The surface covered by this binder is a largely hydrophobic stretch of helices and an adjoining loop, with lysines at one end. It belongs to a stress-response A/B barrel domain-containing protein from Trypanosoma, and the binder is a 122-residue nanobody. All structures and binding effects described here are computed predictions, not experimental findings.

Target sequence: MPSVMHVALFRLRDGMDENKIASLLQAAREEIPGVVEIHFGANKVRSTKHGGLSTNDQTHALVSRHEHKEHFKNYILHPRHLELMQYICSFAVAPATVVNFYANERPHL

Starting nanobody: AVQLQASGGGFVQPGGSLRLSCAASGFIFSIFAMGWFRQAPGKEREFVSAIRWDGSTTYYADSVKGRFTISRDNSKNTVYLQMNSLRAEDTATYYCAAGFMVDDDEILYAYWGQGTQVTVSS

In silico complex, binder last:
Amino acid sequence: MPSVMHVALFRLRDGMDENKIASLLQAAREEIPGVVEIHFGANKVRSTKHGGLSTNDQTHALVSRHEHKEHFKNYILHPRHLELMQYICSFAVAPATVVNFYANERPHL
Amino acid sequence: AVQLQASGGGFVQPGGSLRLSCAASGFIFSIFAMGWFRQAPGKEREFVSAIRWDGSTTYYADSVKGRFTISRDNSKNTVYLQMNSLRAEDTATYYCAAGFMVDDDEILYAYWGQGTQVTVSS
Repeated sequence: MPSVMHVALFRLRDGMDENKIASLLQAAREEIPGVVEIHFGANKVRSTKHGGLSTNDQTHALVSRHEHKEHFKNYILHPRHLELMQYICSFAVAPATVVNFYANERPHL
Repeated sequence: AVQLQASGGGFVQPGGSLRLSCAASGFIFSIFAMGWFRQAPGKEREFVSAIRWDGSTTYYADSVKGRFTISRDNSKNTVYLQMNSLRAEDTATYYCAAGFMVDDDEILYAYWGQGTQVTVSS
């Protein structure tokens, strides 16, 4: 069964506590079954070759991978995900842009 | 603590109207899809209506389409269900719920209210 990739893009105000977000991310990694990886970070790796058109004012991203669809559904409802998401979104100035997709688990290609 | 407090139920004659309200606290209301469900005695809980977090899209069970209207006011952390042309088969406990859209037509509901009773009788 293919893994699920979750991408969320945020436009966030300043003021996030780096220690708190790190703790919430670690709790999600440790306590939510089937989280293969989860990353949250500021949009700091930028290229001036694109004239600033590539970001649409997105300041942060969260990317996660889940072992399969049922793990992803359980992650969405899990208390640790809800705490993490509520903290991040308390800084949001706009709704997050979210894409979920199936990653190939290693097709030969 | 998360709370979803449903209110506005009561007794009404067939053909009448009621407006249900569900006040939310303890979470960021504006990022959740909201739904209404109902359960009559001896029956399974059934979907009634849902609304996207920004109010842009609404969903209805076939049995209530055209008679019920869901709406939300994110400034008041409240979702509403306007119920018109009520029928005896609409008698149930109505529950509000908060969740997230994960597919085109699937919402996973994380939080549930205690419900409010609606009775439609002559």

Residues are numbered sequentially along each chain, not by an antibody scheme. Initially, the binder's CDR1 residues Ile28 and Ile31 lie around target Cys89, and Trp53 of CDR2 rests on target Pro95. In CDR3, Phe100, Val102, Leu108 and Tyr111 cover the helical surface, while Asp103 and Glu106 form salt bridges with target Lys69 and Lys73.

Each step makes substitutions in the working design, the best so far, and is judged against it. Only predicted improvements are carried forward.

## Step 1: S30L

The binder receives S30L in CDR1, and predicted binding is about the same. Ser30 has no stable partner, whereas leucine lies along the target loop from Ala92 to Pro95. Elsewhere, binder Trp53 gains a hydrogen bond and Ile28 loses one. The added contact brings no clear benefit, so serine stays.

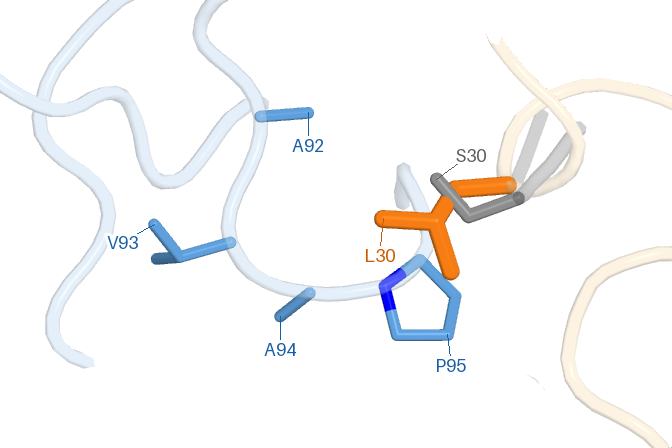
S30L beside target Ala92 to Pro95, with the old binder laid onto the new pose (old side chain gray, new orange, target residues blue). Only one of the repeated predictions is pictured each time, with dashes for its possible hydrogen bonds; some don't hold up in repeat predictions, and the text doesn't count them.

## Step 2: I31F/V102I

The binder with I31F/V102I is predicted to outbind the working design. In CDR1, Ile31 touches target Met85 and Cys89; the broader phenylalanine ring gives up Met85, keeps Cys89 and reaches Ala92, Ala94 and Pro95. In CDR3, Ile102 retains valine's contact with target Phe72, loses Ile76 and adds a backbone hydrogen bond to target Asn100. Either substitution could account for the gain, and both are kept.

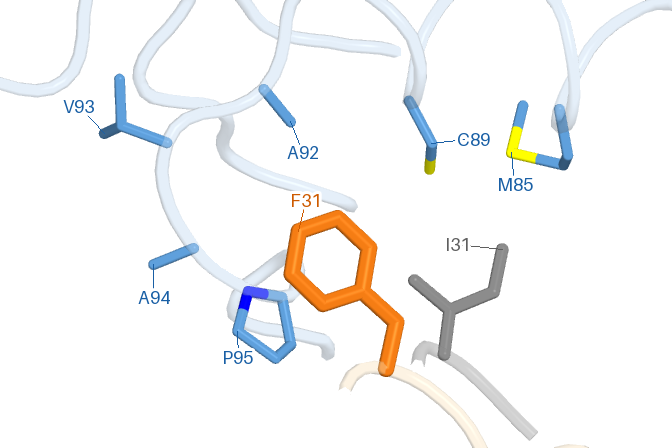
I31F among target Met85, Cys89 and Ala92 to Pro95.

## Step 3: F31W/F100Y/L108M

For the F31W/F100Y/L108M variant, predicted affinity falls sharply. Three hydrophobic contacts change together: Phe31 on the target loop, Phe100 on target Ile76 and Leu82, and Leu108 on target Lys73, Ile76 and Leu77. A larger ring, an added hydroxyl or a more flexible chain might each spoil the fit, but the variant cannot be placed reliably, leaving the cause open.

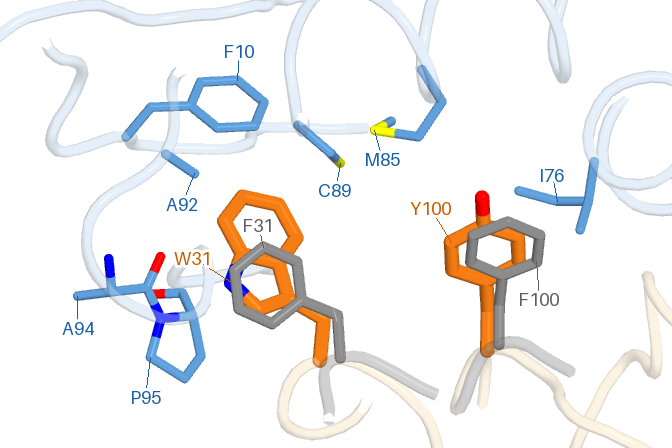
F31W and F100Y with target residues including Ile76, Met85, Cys89 and Pro95.

## Step 4: W53N

With W53N introduced, computed affinity holds roughly steady. Tryptophan in this CDR2 position lies against target Pro95, which the small, polar asparagine only grazes. The large ring therefore seems to contribute little, though without a gain it remains in the working design.

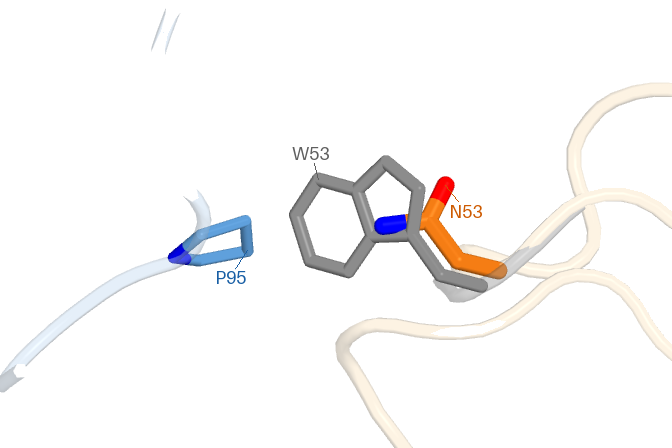
W53N next to target Pro95.

## Step 5: L108V/A110Q

CDR3 receives L108V/A110Q, and the predicted outcome is a steep decline in binding. Leu108 spans target Lys73, Ile76 and Leu77, and Ala110 sits against target Leu82. No dependable pose emerges for the variant. Valine may be too short to reach, or glutamine too large and polar to sit beside a leucine.

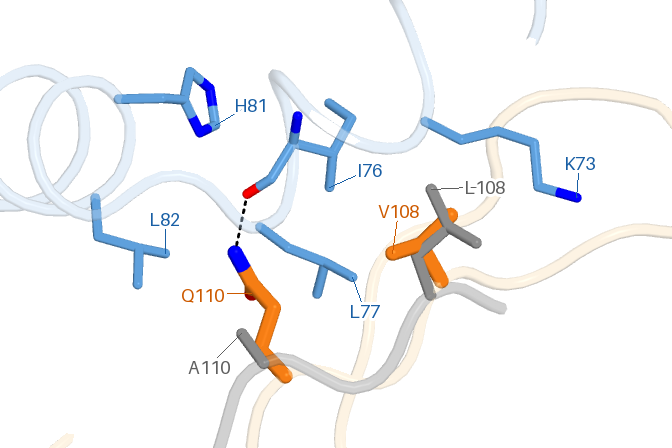
L108V/A110Q with target Lys73, Ile76, Leu77, His81 and Leu82.

## Step 6: W53Y/I102M/Y109L

The binder with W53Y/I102M/Y109L is predicted to underperform the working design. Tyr53 preserves the contact with target Pro95, and position 109 in CDR3 still only brushes target Leu77. Met102 stays on target Phe72 but loses the backbone hydrogen bond to Asn100. That loss is a plausible cause, and a new salt bridge from binder Asp104 to target Lys69 does not rescue the variant.

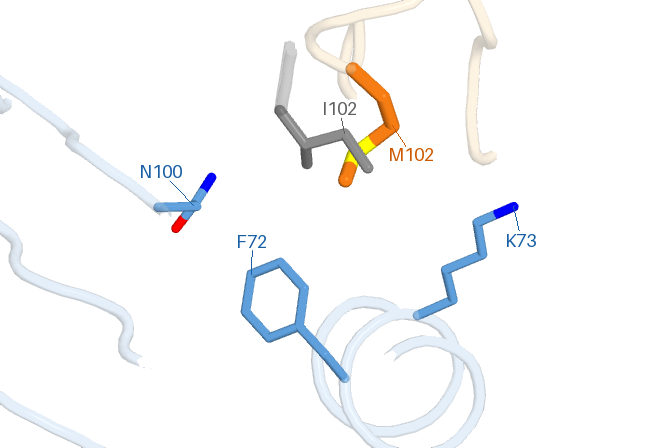
I102M near target Phe72, Lys73 and Asn100.

## Step 7: S30K/I102M/Y111R

For the S30K/I102M/Y111R variant, modelled affinity falls. Lys30 loses serine's faint contact with target Pro95, while Arg111 lies on target Leu82 as tyrosine does. Met102 again lacks the hydrogen bond to target Asn100. The repetition suggests that branched isoleucine positions the backbone better than flexible methionine, although neither step isolates that substitution.

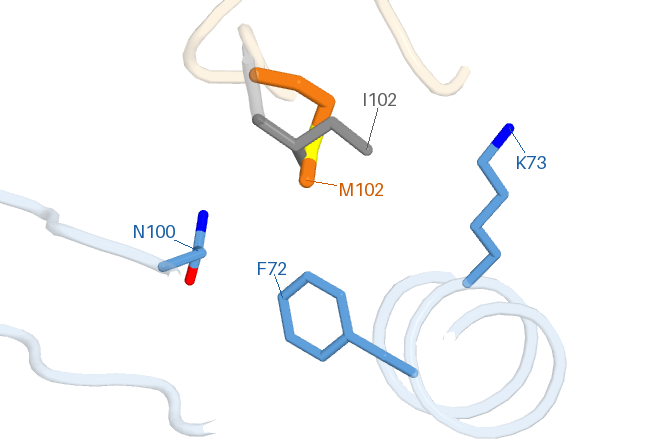
I102M with target Phe72, Lys73 and Asn100.

## Step 8: I102T

With I102T introduced, predicted affinity drops steeply. Threonine is branched like isoleucine, but shorter and polar, and it holds neither the contact with target Phe72 nor the backbone hydrogen bond to Asn100. Because this substitution is made alone, the inference is firmer: branching is not enough, and the position appears to need hydrophobic bulk.

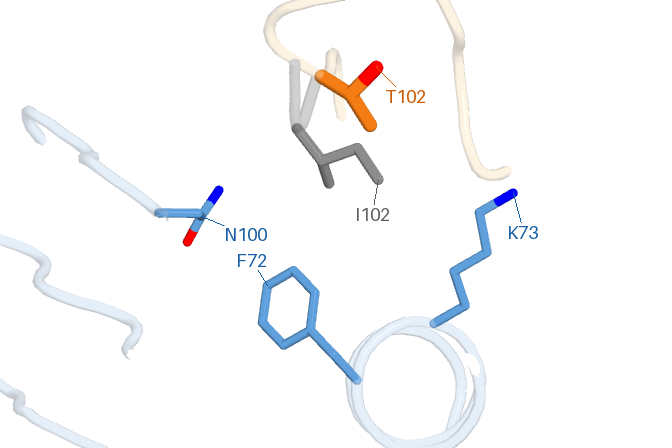
I102T beside target Phe72, Lys73 and Asn100.

## Step 9: I28T/F32Y/W53N

The binder receives I28T/F32Y/W53N, and predicted binding improves. Thr28 and Asn53 only skim target Cys89 and Pro95, respectively, where their predecessors make fuller contact. In CDR1, Tyr32 just reaches target Gln86, whereas Phe32 has no stable partner.

These contacts do not explain the gain, though more polar side chains may suit the exposed rim of the interface. W53N alone is neutral in step 4, which points to the CDR1 substitutions or to the combination. All three enter the working design.

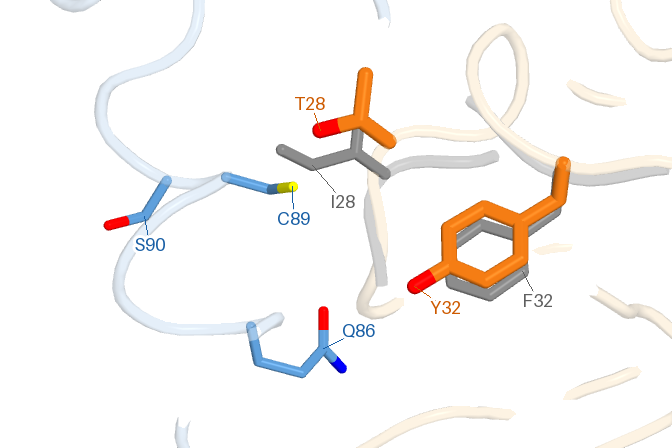
I28T and F32Y near target Gln86, Cys89 and Ser90.

## Step 10: S30L

The binder with S30L is predicted to underperform the updated working design. Leucine settles on target Ala94 and Pro95, where serine merely grazes the proline. Elsewhere, binder Phe100 gains target His81, but Tyr111 loses target Leu82, perhaps because the binder shifts. A substitution that is neutral in one background, as in step 1, can be costly in another.

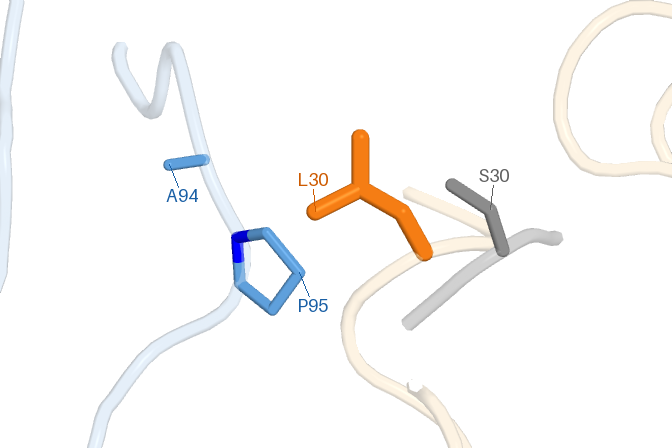
S30L beside target Ala94 and Pro95.

## Step 11: F31W/F100N/L108M

For the F31W/F100N/L108M variant, expected affinity falls far below that of the working design. As in step 3, no trustworthy pose is found. Asparagine removes the ring that covers target Ile76 and Leu82, a likely cost. Both variants also carry F31W/L108M, however, so position 100 cannot be singled out.

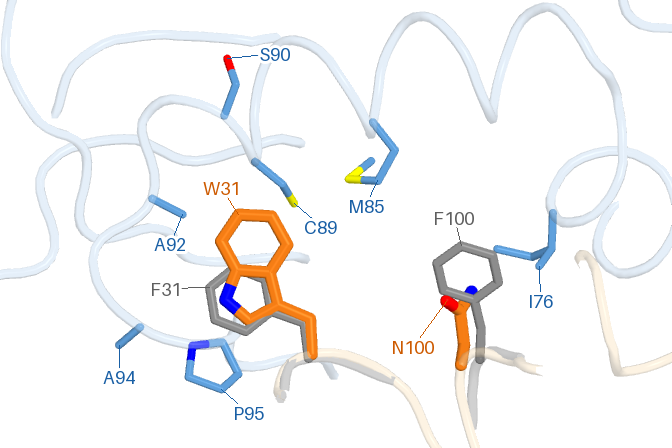
F31W and F100N, laid onto the earlier design's pose, with target residues including Ile76, Met85, Cys89 and Pro95.

## Step 12: Y109W

With Y109W introduced, computed affinity falls. Tyrosine and tryptophan both make only marginal contact with target Leu77, so the interface offers no explanation. The larger ring might instead disturb the shape of CDR3.

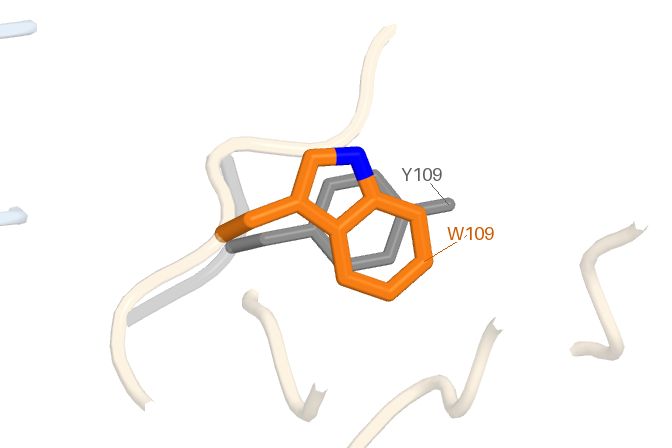
Y109W, with no target residue close enough to be drawn.

## Step 13: F31I/N53Q

The binder receives F31I/N53Q, and the result is a large decline in predicted binding. Ile31 keeps target Cys89 but loses Ala92, Ala94 and Pro95, while Gln53 loses a faint contact with that proline. New contacts from binder Thr28 and Phe100 do not compensate. Since position 53 tolerates a much larger change in step 4, the missing ring at 31 is the likelier cause.

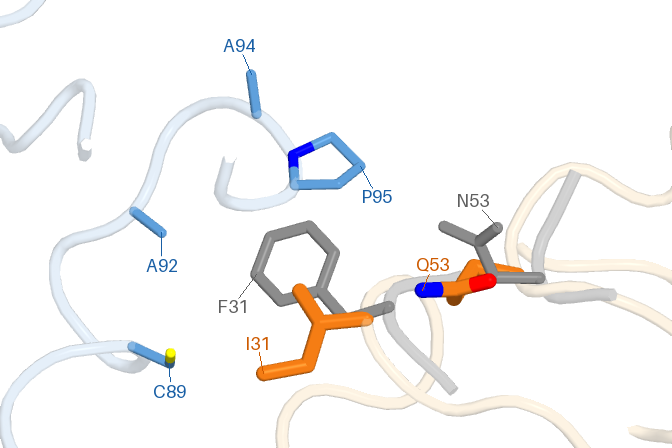
F31I/N53Q with target Cys89, Ala92, Ala94 and Pro95.

## Step 14: F31L/Y32L

The binder with F31L/Y32L is predicted to trail the working design by a wide margin. Leu31 reaches target Cys89 and Pro95 but misses both alanines, and Leu32 loses tyrosine's light touch on target Gln86. Binder residues 26 to 28 gain contacts, including hydrogen bonds, without making up the difference. Leucine seems a poor stand-in for the flat ring at 31, although Y32L may share the cost.

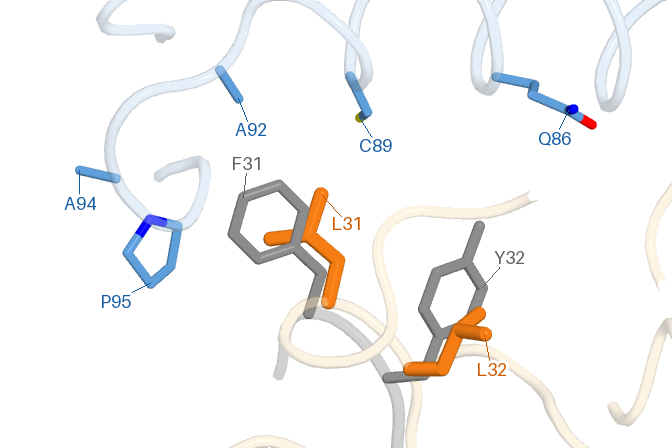
F31L/Y32L with target Gln86, Cys89, Ala92, Ala94 and Pro95.

## Step 15: F31L/I102Y/D103T

For the F31L/I102Y/D103T variant, predicted affinity plunges. Besides removing the Phe31 ring, it puts a bulky tyrosine where Ile102 fits against target Phe72 and Lys73. It also removes the charge of Asp103, by now only in glancing contact with target Lys69. The new pose is too uncertain to separate these effects.

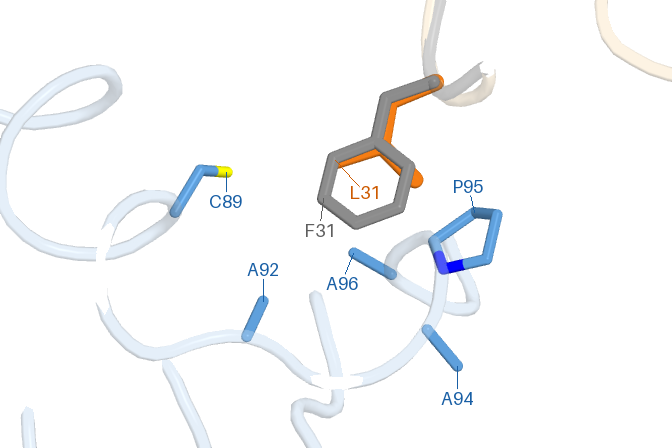
F31L, laid onto the earlier design's pose, near target Cys89, Ala92 and Ala94 to Ala96.

## Step 16: F31A/Y109I

With F31A/Y109I introduced, modelled affinity falls sharply. Alanine leaves only a methyl group where Phe31 spans target Cys89 and the loop, and the variant has no reliable placement. Lost packing is a reasonable explanation, but step 12 shows that position 109 can matter despite scarcely reaching target Leu77.

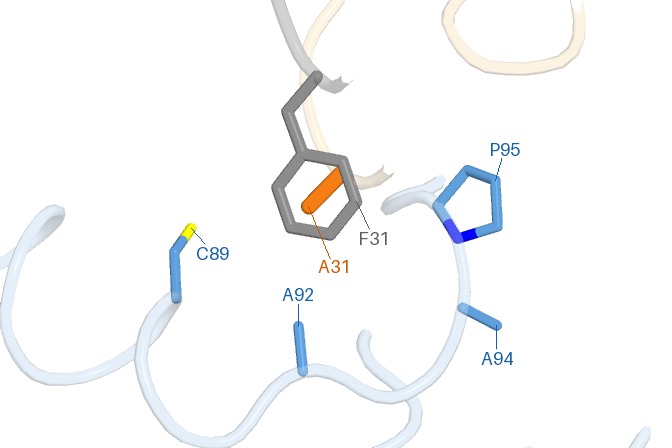
F31A beside target Cys89, Ala92, Ala94 and Pro95.

## Step 17: Y111W

CDR3 receives Y111W, and the predicted outcome is better binding. Tryptophan keeps tyrosine's contact with target Leu82 and extends to Gln86, while binder Phe100 gains target His81. The larger ring system probably helps by covering more of the helix, and the substitution is kept.

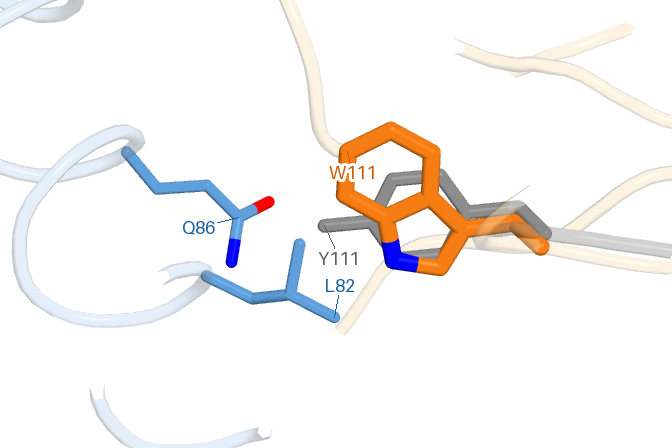
Y111W against target Leu82 and Gln86.

## The resulting design

The best design carries I28T/I31F/F32Y/W53N/V102I/Y111W. It is predicted to bind far better than the starting nanobody, with moderate confidence in the modelled interface.

Final sequence: AVQLQASGGGFVQPGGSLRLSCAASGFTFSFYAMGWFRQAPGKEREFVSAIRNDGSTTYYADSVKGRFTISRDNSKNTVYLQMNSLRAEDTATYYCAAGFMIDDDEILYAWWGQGTQVTVSS

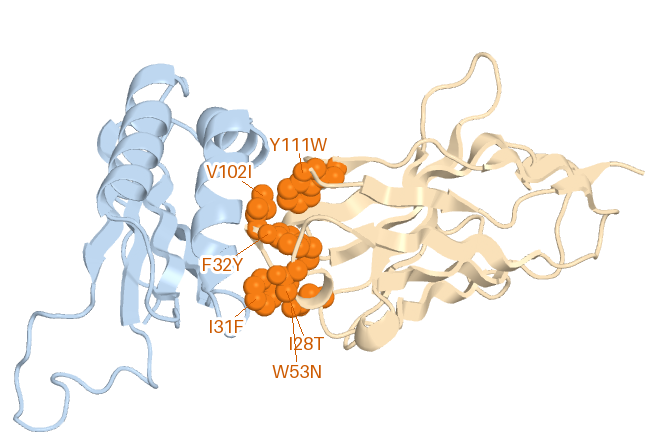
The final complex, with the target pale blue, the binder pale orange and side chains that differ from the start as orange spheres.

## What this target wants

The predictions favor closely fitted hydrophobic side chains. At binder position 31 they prefer phenylalanine, bridging target Cys89, Ala92, Ala94 and Pro95. Every variant that replaces it fares far worse, though each has other substitutions too. At 102 they favor isoleucine, set against target Phe72 with its backbone hydrogen-bonded to Asn100. At 111 they favor tryptophan, lying over target Leu82 and Gln86.

Binder Phe100, Leu108 and Ala110 cover the patch around target Ile76, Leu77 and Leu82, and are best retained on the evidence of combined substitutions. Binder Glu106 pairs with target Lys73, although its importance is untested. At the rim, polar residues are accepted at binder positions 28, 32 and 53.

The predictions argue against threonine and probably methionine at 102, tryptophan at 109, and leucine at 30. They also discourage trading central packing for extra hydrogen bonds or salt bridges at the edge.